Biochemist: The target is the Halobacterial output domain-containing protein: MGETTTTDEPHALRGAIDRAALLTIRDVIEQTEPLATPTLDDYLNPSVLTVTLDDGLCSADAARLDVQWTTHGDYKFHYTDSDGMNVRWGKHPHNGDYIHVPELEHDHPPPDATSDPDDVEDSCIKQSVEVLVTRAVLRLWRVAYHAESYEPLNAASNPP

The starting minibinder is: PSPEERERQAQIAKLERKIKRTAAYIEWLKFLIGELEAQGEENLSPGERKWLRELREYLVINQRILKELKERLARKRQ

Structure prediction before any mutation:
């Protein structure tokens, strides 16, 4: 029995996964971040673009960015690192654009982590086109990477 | 080796890793800037001009960071 009892999907994205958008996002990441290696889970019928990062923020030495983008323009960029930090930039029907910076507790694996609406901040990313959103996420990541701090990840003065 | 020396060596290794990766990023930025400049700035779209300006800014920032990282490494090796 693999069911969970979750009936609240505050992170549910509207619409089907937009393959063309994920291909565009993959290409932008390959062009602009040499630490990043993007891979689709399935080239023909993707559900996620997984981006392996060769270094992480602060003390982390490895990280991952999981990307989804839908035909309705909803999206999620979910950063996870070897220190267990989780950060999400997303757009979905819950109050517009947002960033989610949950404190990831030890031993609490997805999908039940990070659903608390009180942990959500408004996103500093105001772009809606996949190229521009992707560049913004990568720039925010690079600023945080050099600052050795998670604080810049939603700082309006750093991103587009 | 003492716990203090192991911590110092870990800090040195992290600085070395960051220096290598920052230098590689600088070369990547130079490549992207070069591709845009080769088209002629007057031939770039407004979006491409904004992108070029952002890349140039980030190049300057990362060059300063690389210099600071190298100075930090030199101090740790004393």
């Amino acid at each position: 029995m693999g069911e969970t009892t979750t009936t609240d999907e505050p992170h549910a994205l509207r619409g089907a996964i937009d393959r063309a958008a994920l291909l565009t996002i993959r290409d932008v990441i390959e062009q602009t971040e040499p630490l990043a290696t993007p891979t689709l889970d399935d080239y023909l019928n993707p559900s996620v673009l997984t981006v392996t990062l060769d270094d992480g923020l602060c003390s982390a030495d490895a990280a991952r960015l999981d990307v989804q983008w839908t035909t309705h323009g909803d999206y999620k960029f979910h950063y996870t690192d070897s220190d267990g930090m989780n950060v999400r930039w997303g757009k979905h029907p819950h109050n517009g654009d947002y960033i989610h910076v949950p404190e990831l507790e030890h031993d609490h694996p997805p999908p039940d982590a990070t659903s608390d609406p009180d942990d959500v901040e408004d996103s500093c990313i105001k772009q809606s086109v996949e190229v521009l959103v992707t560049r913004a996420v990568l720039r925010l990541w690079r600023v945080a990477y050099h600052a050795e701090s998670y604080e810049p990840l939603n700082a309006a003065s750093n991103p587009p | 080796p003492s716990p203090e020396e192991r911590e110092r060596q870990a800090q040195i290794a992290k600085l070395e890793r960051k220096i290598k990766r920052t230098a590689a990023y600088i070369e990547w930025l130079k490549f992207l800037i070069g591709e845009l400049e080769a088209q002629g700035e007057e031939n770039l779209s407004p979006g491409e001009r904004k992108w070029l300006r952002e890349l140039r800014e980030y190049l300057v920032i990362n060059q300063r960071i690389l210099k600071e990282l190298k100075e930090r490494l030199a101090r740790k090796r004393q």

Structural biologist: Every structure and effect we discuss is computed, with nothing measured.

Biochemist: What does Leu32→Ile do in the binder's first helix?

Structural biologist: Leu32 only grazes the target's Gln31. Predicted affinity falls with the swap, so the starting design remains the parent sequence, on which the next step builds. The variant has no reliable pose to explain the drop.

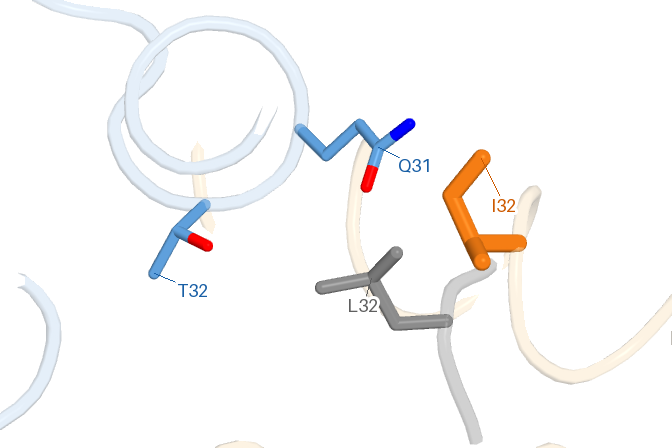
Leu32→Ile is shown with the old side chain in gray, the new one in orange, and target Gln31 and Thr32 in blue. Only one of the repeated predictions is pictured each time, with dashes for its possible hydrogen bonds; the description keeps to bonds found in a majority of the models.

Biochemist: What about Tyr25→Asn/Tyr58→Trp?

Structural biologist: Tyr25 lies against target Pro34 and Arg142, while Tyr58, on the second helix, brushes target Arg139. The variant is predicted to bind more weakly and is dropped. Its placement is uncertain, and neither swap can be blamed alone.

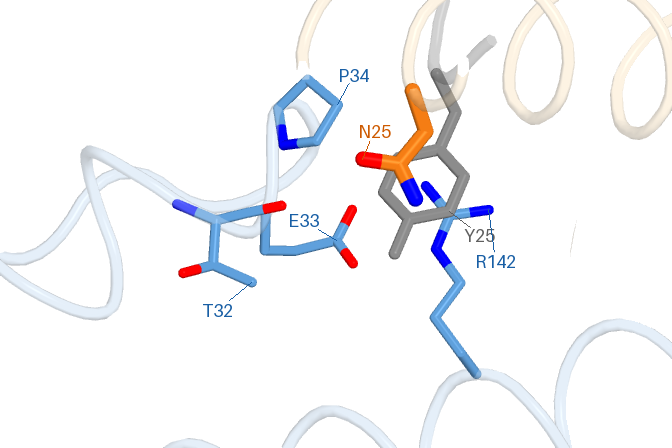
Tyr25→Asn is shown with target Thr32, Glu33, Pro34 and Arg142.

Biochemist: And Trp51→Arg?

Structural biologist: Trp51, on the second helix, rests on target Thr32 and Arg135. The modelled interaction gets weaker, so tryptophan stays. The new contacts are unclear, but losing a broad ring probably costs packing.

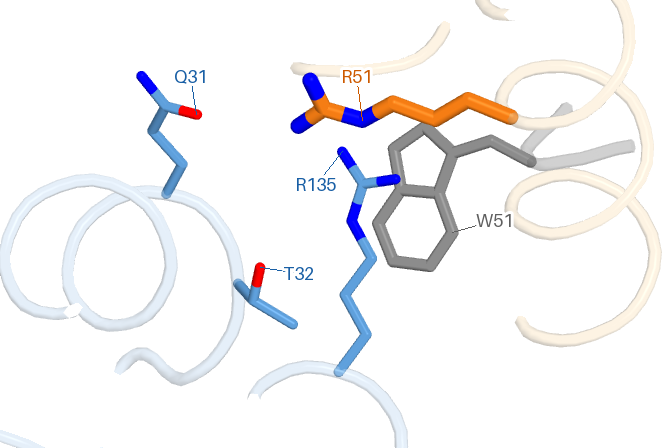
Trp51→Arg is shown beside target Gln31, Thr32 and Arg135.

Biochemist: How does Lys14→Tyr fare?

Structural biologist: From the first helix, Lys14 hydrogen-bonds to the target's Cys58 backbone and forms a salt bridge with its Glu148. Predicted affinity is about unchanged, and the parent sequence stands. Tyrosine packs against Glu148 and hydrogen-bonds to it, perhaps offsetting the losses, which include binder Lys18's bridge to Glu148 and binder Arg21's packing on target Asp54.

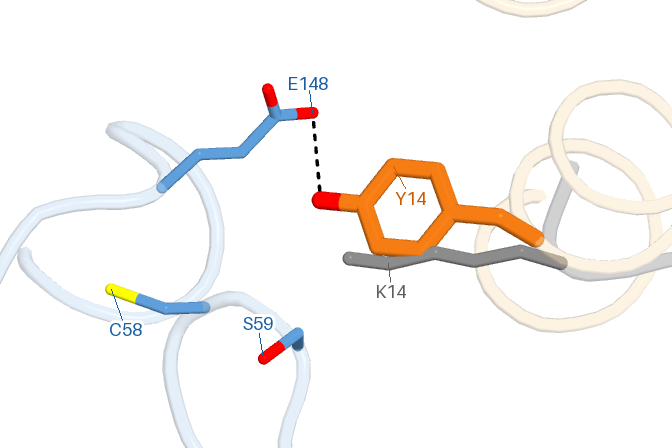
Lys14→Tyr is shown with target Cys58, Ser59 and Glu148.

Biochemist: What happens with Lys14→Gly/Arg72→Tyr?

Structural biologist: Lys14 has those same contacts, and Arg72, on the second helix, just reaches target Glu148. This is expected to be a weaker binder and is set aside. No dependable pose emerges. Removing two positive charges near an acidic residue may hurt, but the swaps cannot be separated.

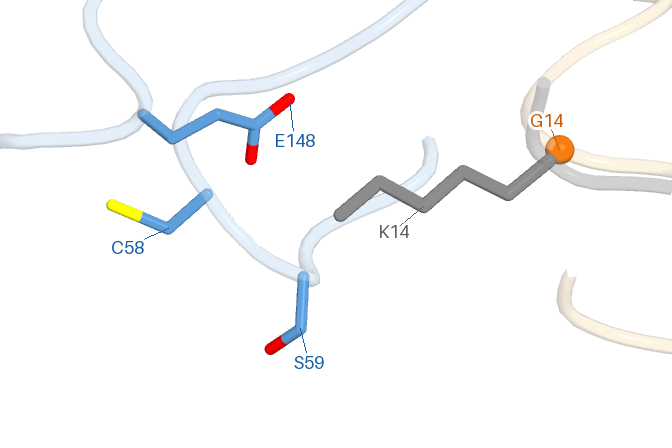
Lys14→Gly is shown with target Cys58, Ser59 and Glu148.

Biochemist: And Arg17→Val?

Structural biologist: Arg17, on the first helix, forms a salt bridge with target Asp55. Predicted affinity falls, so arginine is retained. The variant's geometry is uncertain, though a short, neutral valine could not supply that charge pairing, a plausible cause.

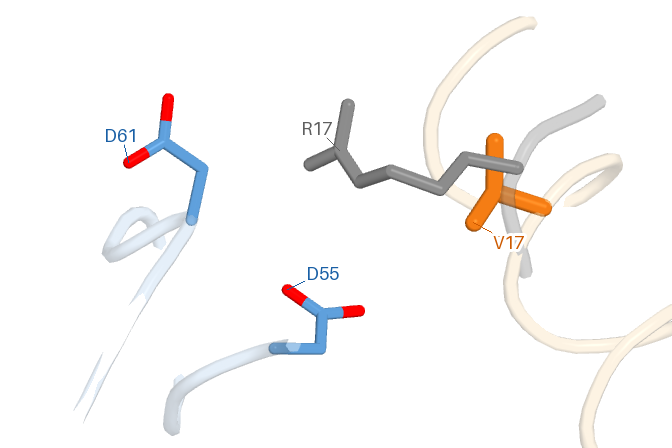
Arg17→Val is shown near target Asp55 and Asp61.

Biochemist: What does Tyr58→Met do?

Structural biologist: Tyr58 has only marginal contact with target Arg139. The modelled interaction holds roughly steady, and the swap is not adopted. Without a trustworthy pose, I can only infer that another sizeable, uncharged side chain is tolerated.

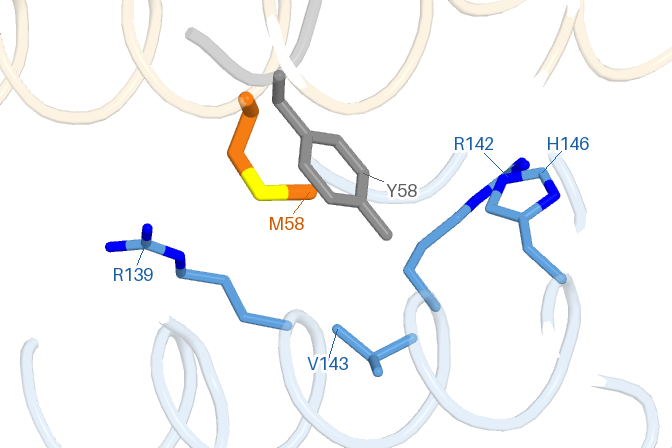
Tyr58→Met is shown with target Arg139, Arg142, Val143 and His146.

Biochemist: How about Trp51→Glu?

Structural biologist: This replaces the ring lying on target Thr32 and Arg135. The variant is predicted to bind more weakly and is discarded. Its contacts are unresolved, but with either charge falling short here, the ring's packing seems to be what matters.

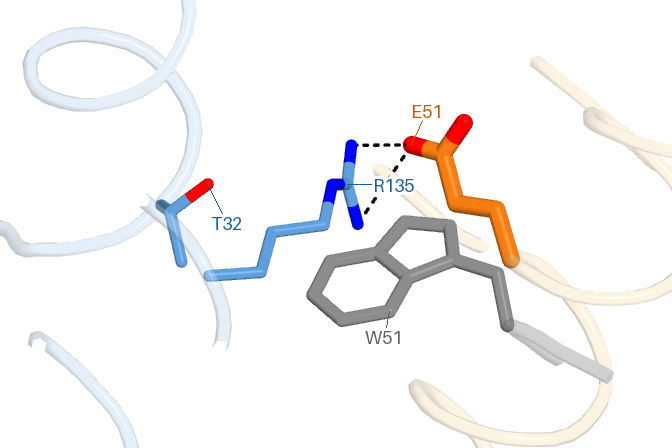
Trp51→Glu is shown beside target Thr32 and Arg135.

Biochemist: What comes of Lys18→Met?

Structural biologist: Lys18, on the first helix, lies against target Tyr145, hydrogen-bonds to its backbone and pairs with target Glu148. Predicted affinity rises, and this becomes the parent sequence. Methionine nestles against target Tyr145, His146 and Glu148, although binder Thr22 stops packing on His146. A flexible, nonpolar side chain probably suits those rings better than a charge that is costly to shield from water.

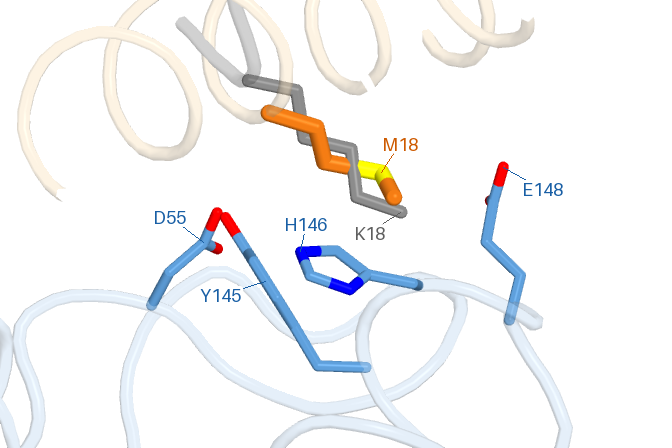
Lys18→Met is shown with target Asp55, Tyr145, His146 and Glu148.

Biochemist: And Arg72→Leu on that background?

Structural biologist: In the new parent sequence, Arg72 makes a salt bridge with target Glu148. Predicted affinity falls sharply, so arginine stays. Leucine cannot be placed with confidence, but the bridge may be especially valuable now that binder position 18 is neutral.

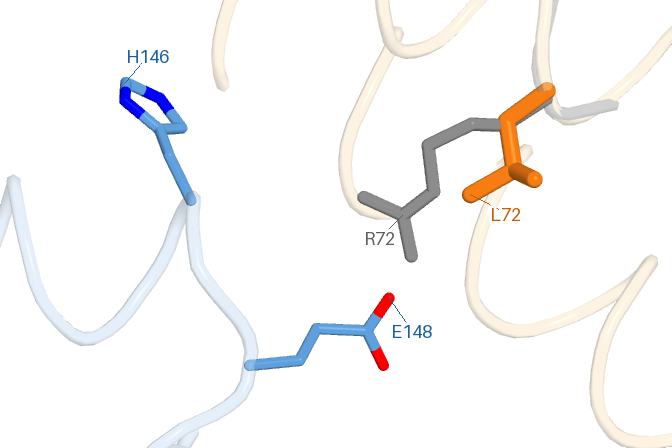
Arg72→Leu is overlaid on the earlier design's pose, beside target His146 and Glu148.

Biochemist: What about Trp28→His/Phe31→Arg?

Structural biologist: Both sit on the first helix. Trp28 contacts target Gln31 and Pro34 and hydrogen-bonds to the Gln31 backbone, while binder Phe31 has no consistent partner on the target. The variant is predicted to bind much more tightly, and both swaps carry forward. Histidine keeps the hydrogen bond and the Pro34 packing, and arginine finds no lasting target contact. That neither explains the gain nor shows which swap provides it.

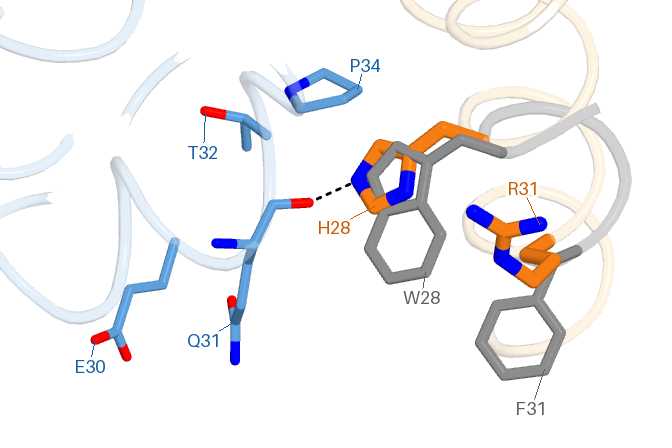
Trp28→His/Phe31→Arg is shown with target Glu30, Gln31, Thr32 and Pro34.

Biochemist: How does the Thr22→Gln step go?

Structural biologist: Thr22, on the first helix, now hydrogen-bonds to target His146. Predicted affinity hardly moves, so threonine remains. Glutamine hydrogen-bonds to target Arg142 and His146 and packs against the latter, whose backbone also gains a bond from binder Arg72. These extra bonds may merely repay the cost of ordering and dehydrating a longer side chain.

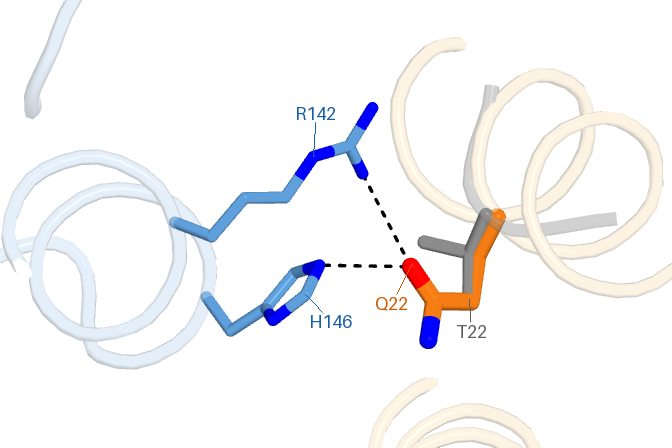
Thr22→Gln is shown near target Arg142 and His146.

Biochemist: And Trp51→Ser?

Structural biologist: Trp51 still covers target Thr32 and Arg135. The modelled interaction gets far weaker, and the parent sequence is kept. Serine scarcely reaches Arg135. Together with the arginine and glutamate results, this suggests a need for a large aromatic surface.

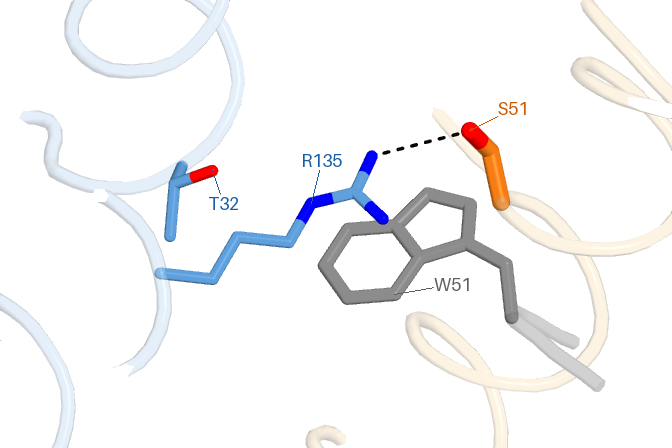
Trp51→Ser is shown beside target Thr32 and Arg135.

Biochemist: What does Leu32→Phe do?

Structural biologist: Leu32 lightly touches target Gln31 and Thr32. With phenylalanine, the design is expected to be a much weaker binder, so leucine stays. The ring presses on Gln31, while binder Arg21 loses its salt bridge to target Asp55. Since isoleucine also fell short, leucine's particular shape may matter more than hydrophobicity alone.

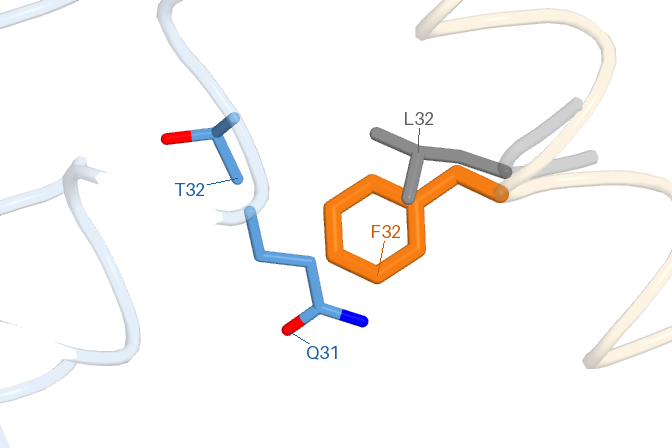
Leu32→Phe is shown with target Gln31 and Thr32.

Biochemist: How about Tyr58→Asp?

Structural biologist: Tyr58 now leans on target Arg139. Predicted affinity falls steeply, and the swap is rejected. Aspartate does form a salt bridge with Arg139, but binder Arg21 loses its bridge to target Asp55. Given that methionine was tolerated earlier, a short, charged side chain probably cannot replace the packing here.

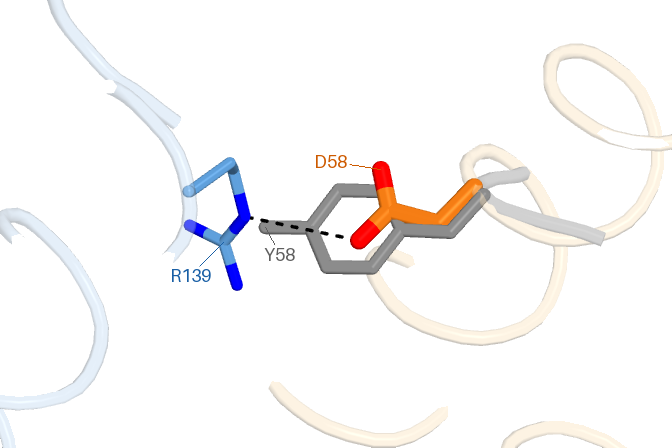
Tyr58→Asp is shown beside target Arg139.

Biochemist: And His28→Thr?

Structural biologist: His28 hydrogen-bonds to the target's Gln31 backbone and rests on its Pro34. The modelled interaction gets stronger, and threonine joins the parent sequence. It fits against target Thr32 and Pro34, while binder Arg31 takes over the backbone bond. Binder Ala24 gains packing on Pro34, and binder Arg21 on target Tyr145, though Arg21 loses its bridge to target Asp55 and binder Trp51 leaves Thr32. The smaller side chain may let the helix settle closer.

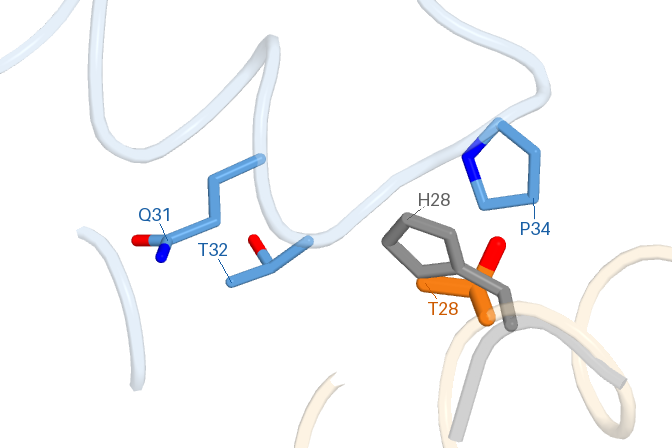
His28→Thr is shown with target Gln31, Thr32 and Pro34.

Biochemist: Which design ranks highest overall?

Structural biologist: The one carrying Lys18→Met/Trp28→Thr/Phe31→Arg, which is predicted to bind far more tightly than the start, with a confidently modelled interface: PSPEERERQAQIAKLERMIKRTAAYIETLKRLIGELEAQGEENLSPGERKWLRELREYLVINQRILKELKERLARKRQ

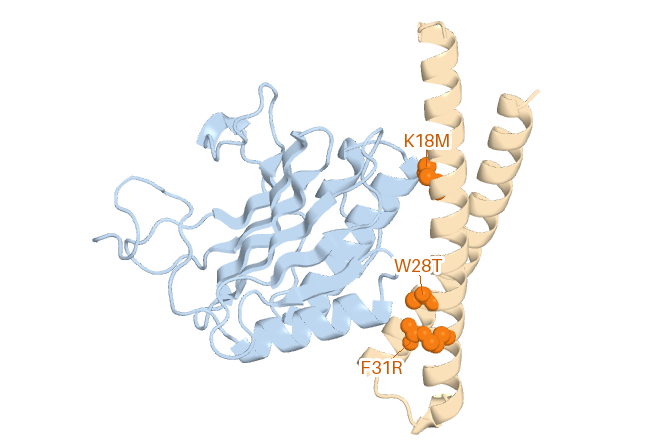
The whole final complex is shown with the target in pale blue, the binder in pale orange, and side chains that differ from the start as orange spheres.

Biochemist: So what does this target want from a binder?

Structural biologist: The predictions favor positive charges facing the target's acidic loops: binder Arg17 at Asp55 and binder Arg72 at Glu148. Binder Lys14 also pairs with Asp55 in the final model, though tyrosine was tolerated there earlier.

Elsewhere they favor well-fitted packing: nonpolar Met18 against target Tyr145 and His146, compact Thr28 against target Thr32 and Pro34, aromatic Trp51 on target Arg135, and a sizeable neutral residue at 58 by target Arg139. Binder Tyr25 and Arg31 add packing and a backbone hydrogen bond, respectively, though neither was varied alone.

They disfavor replacing the binder's Arg17 or Arg72 with aliphatic residues, making position 51 small or charged, putting aspartate at 58, or trading Leu32 for isoleucine or phenylalanine. An added hydrogen bond or salt bridge does not by itself mean higher predicted affinity.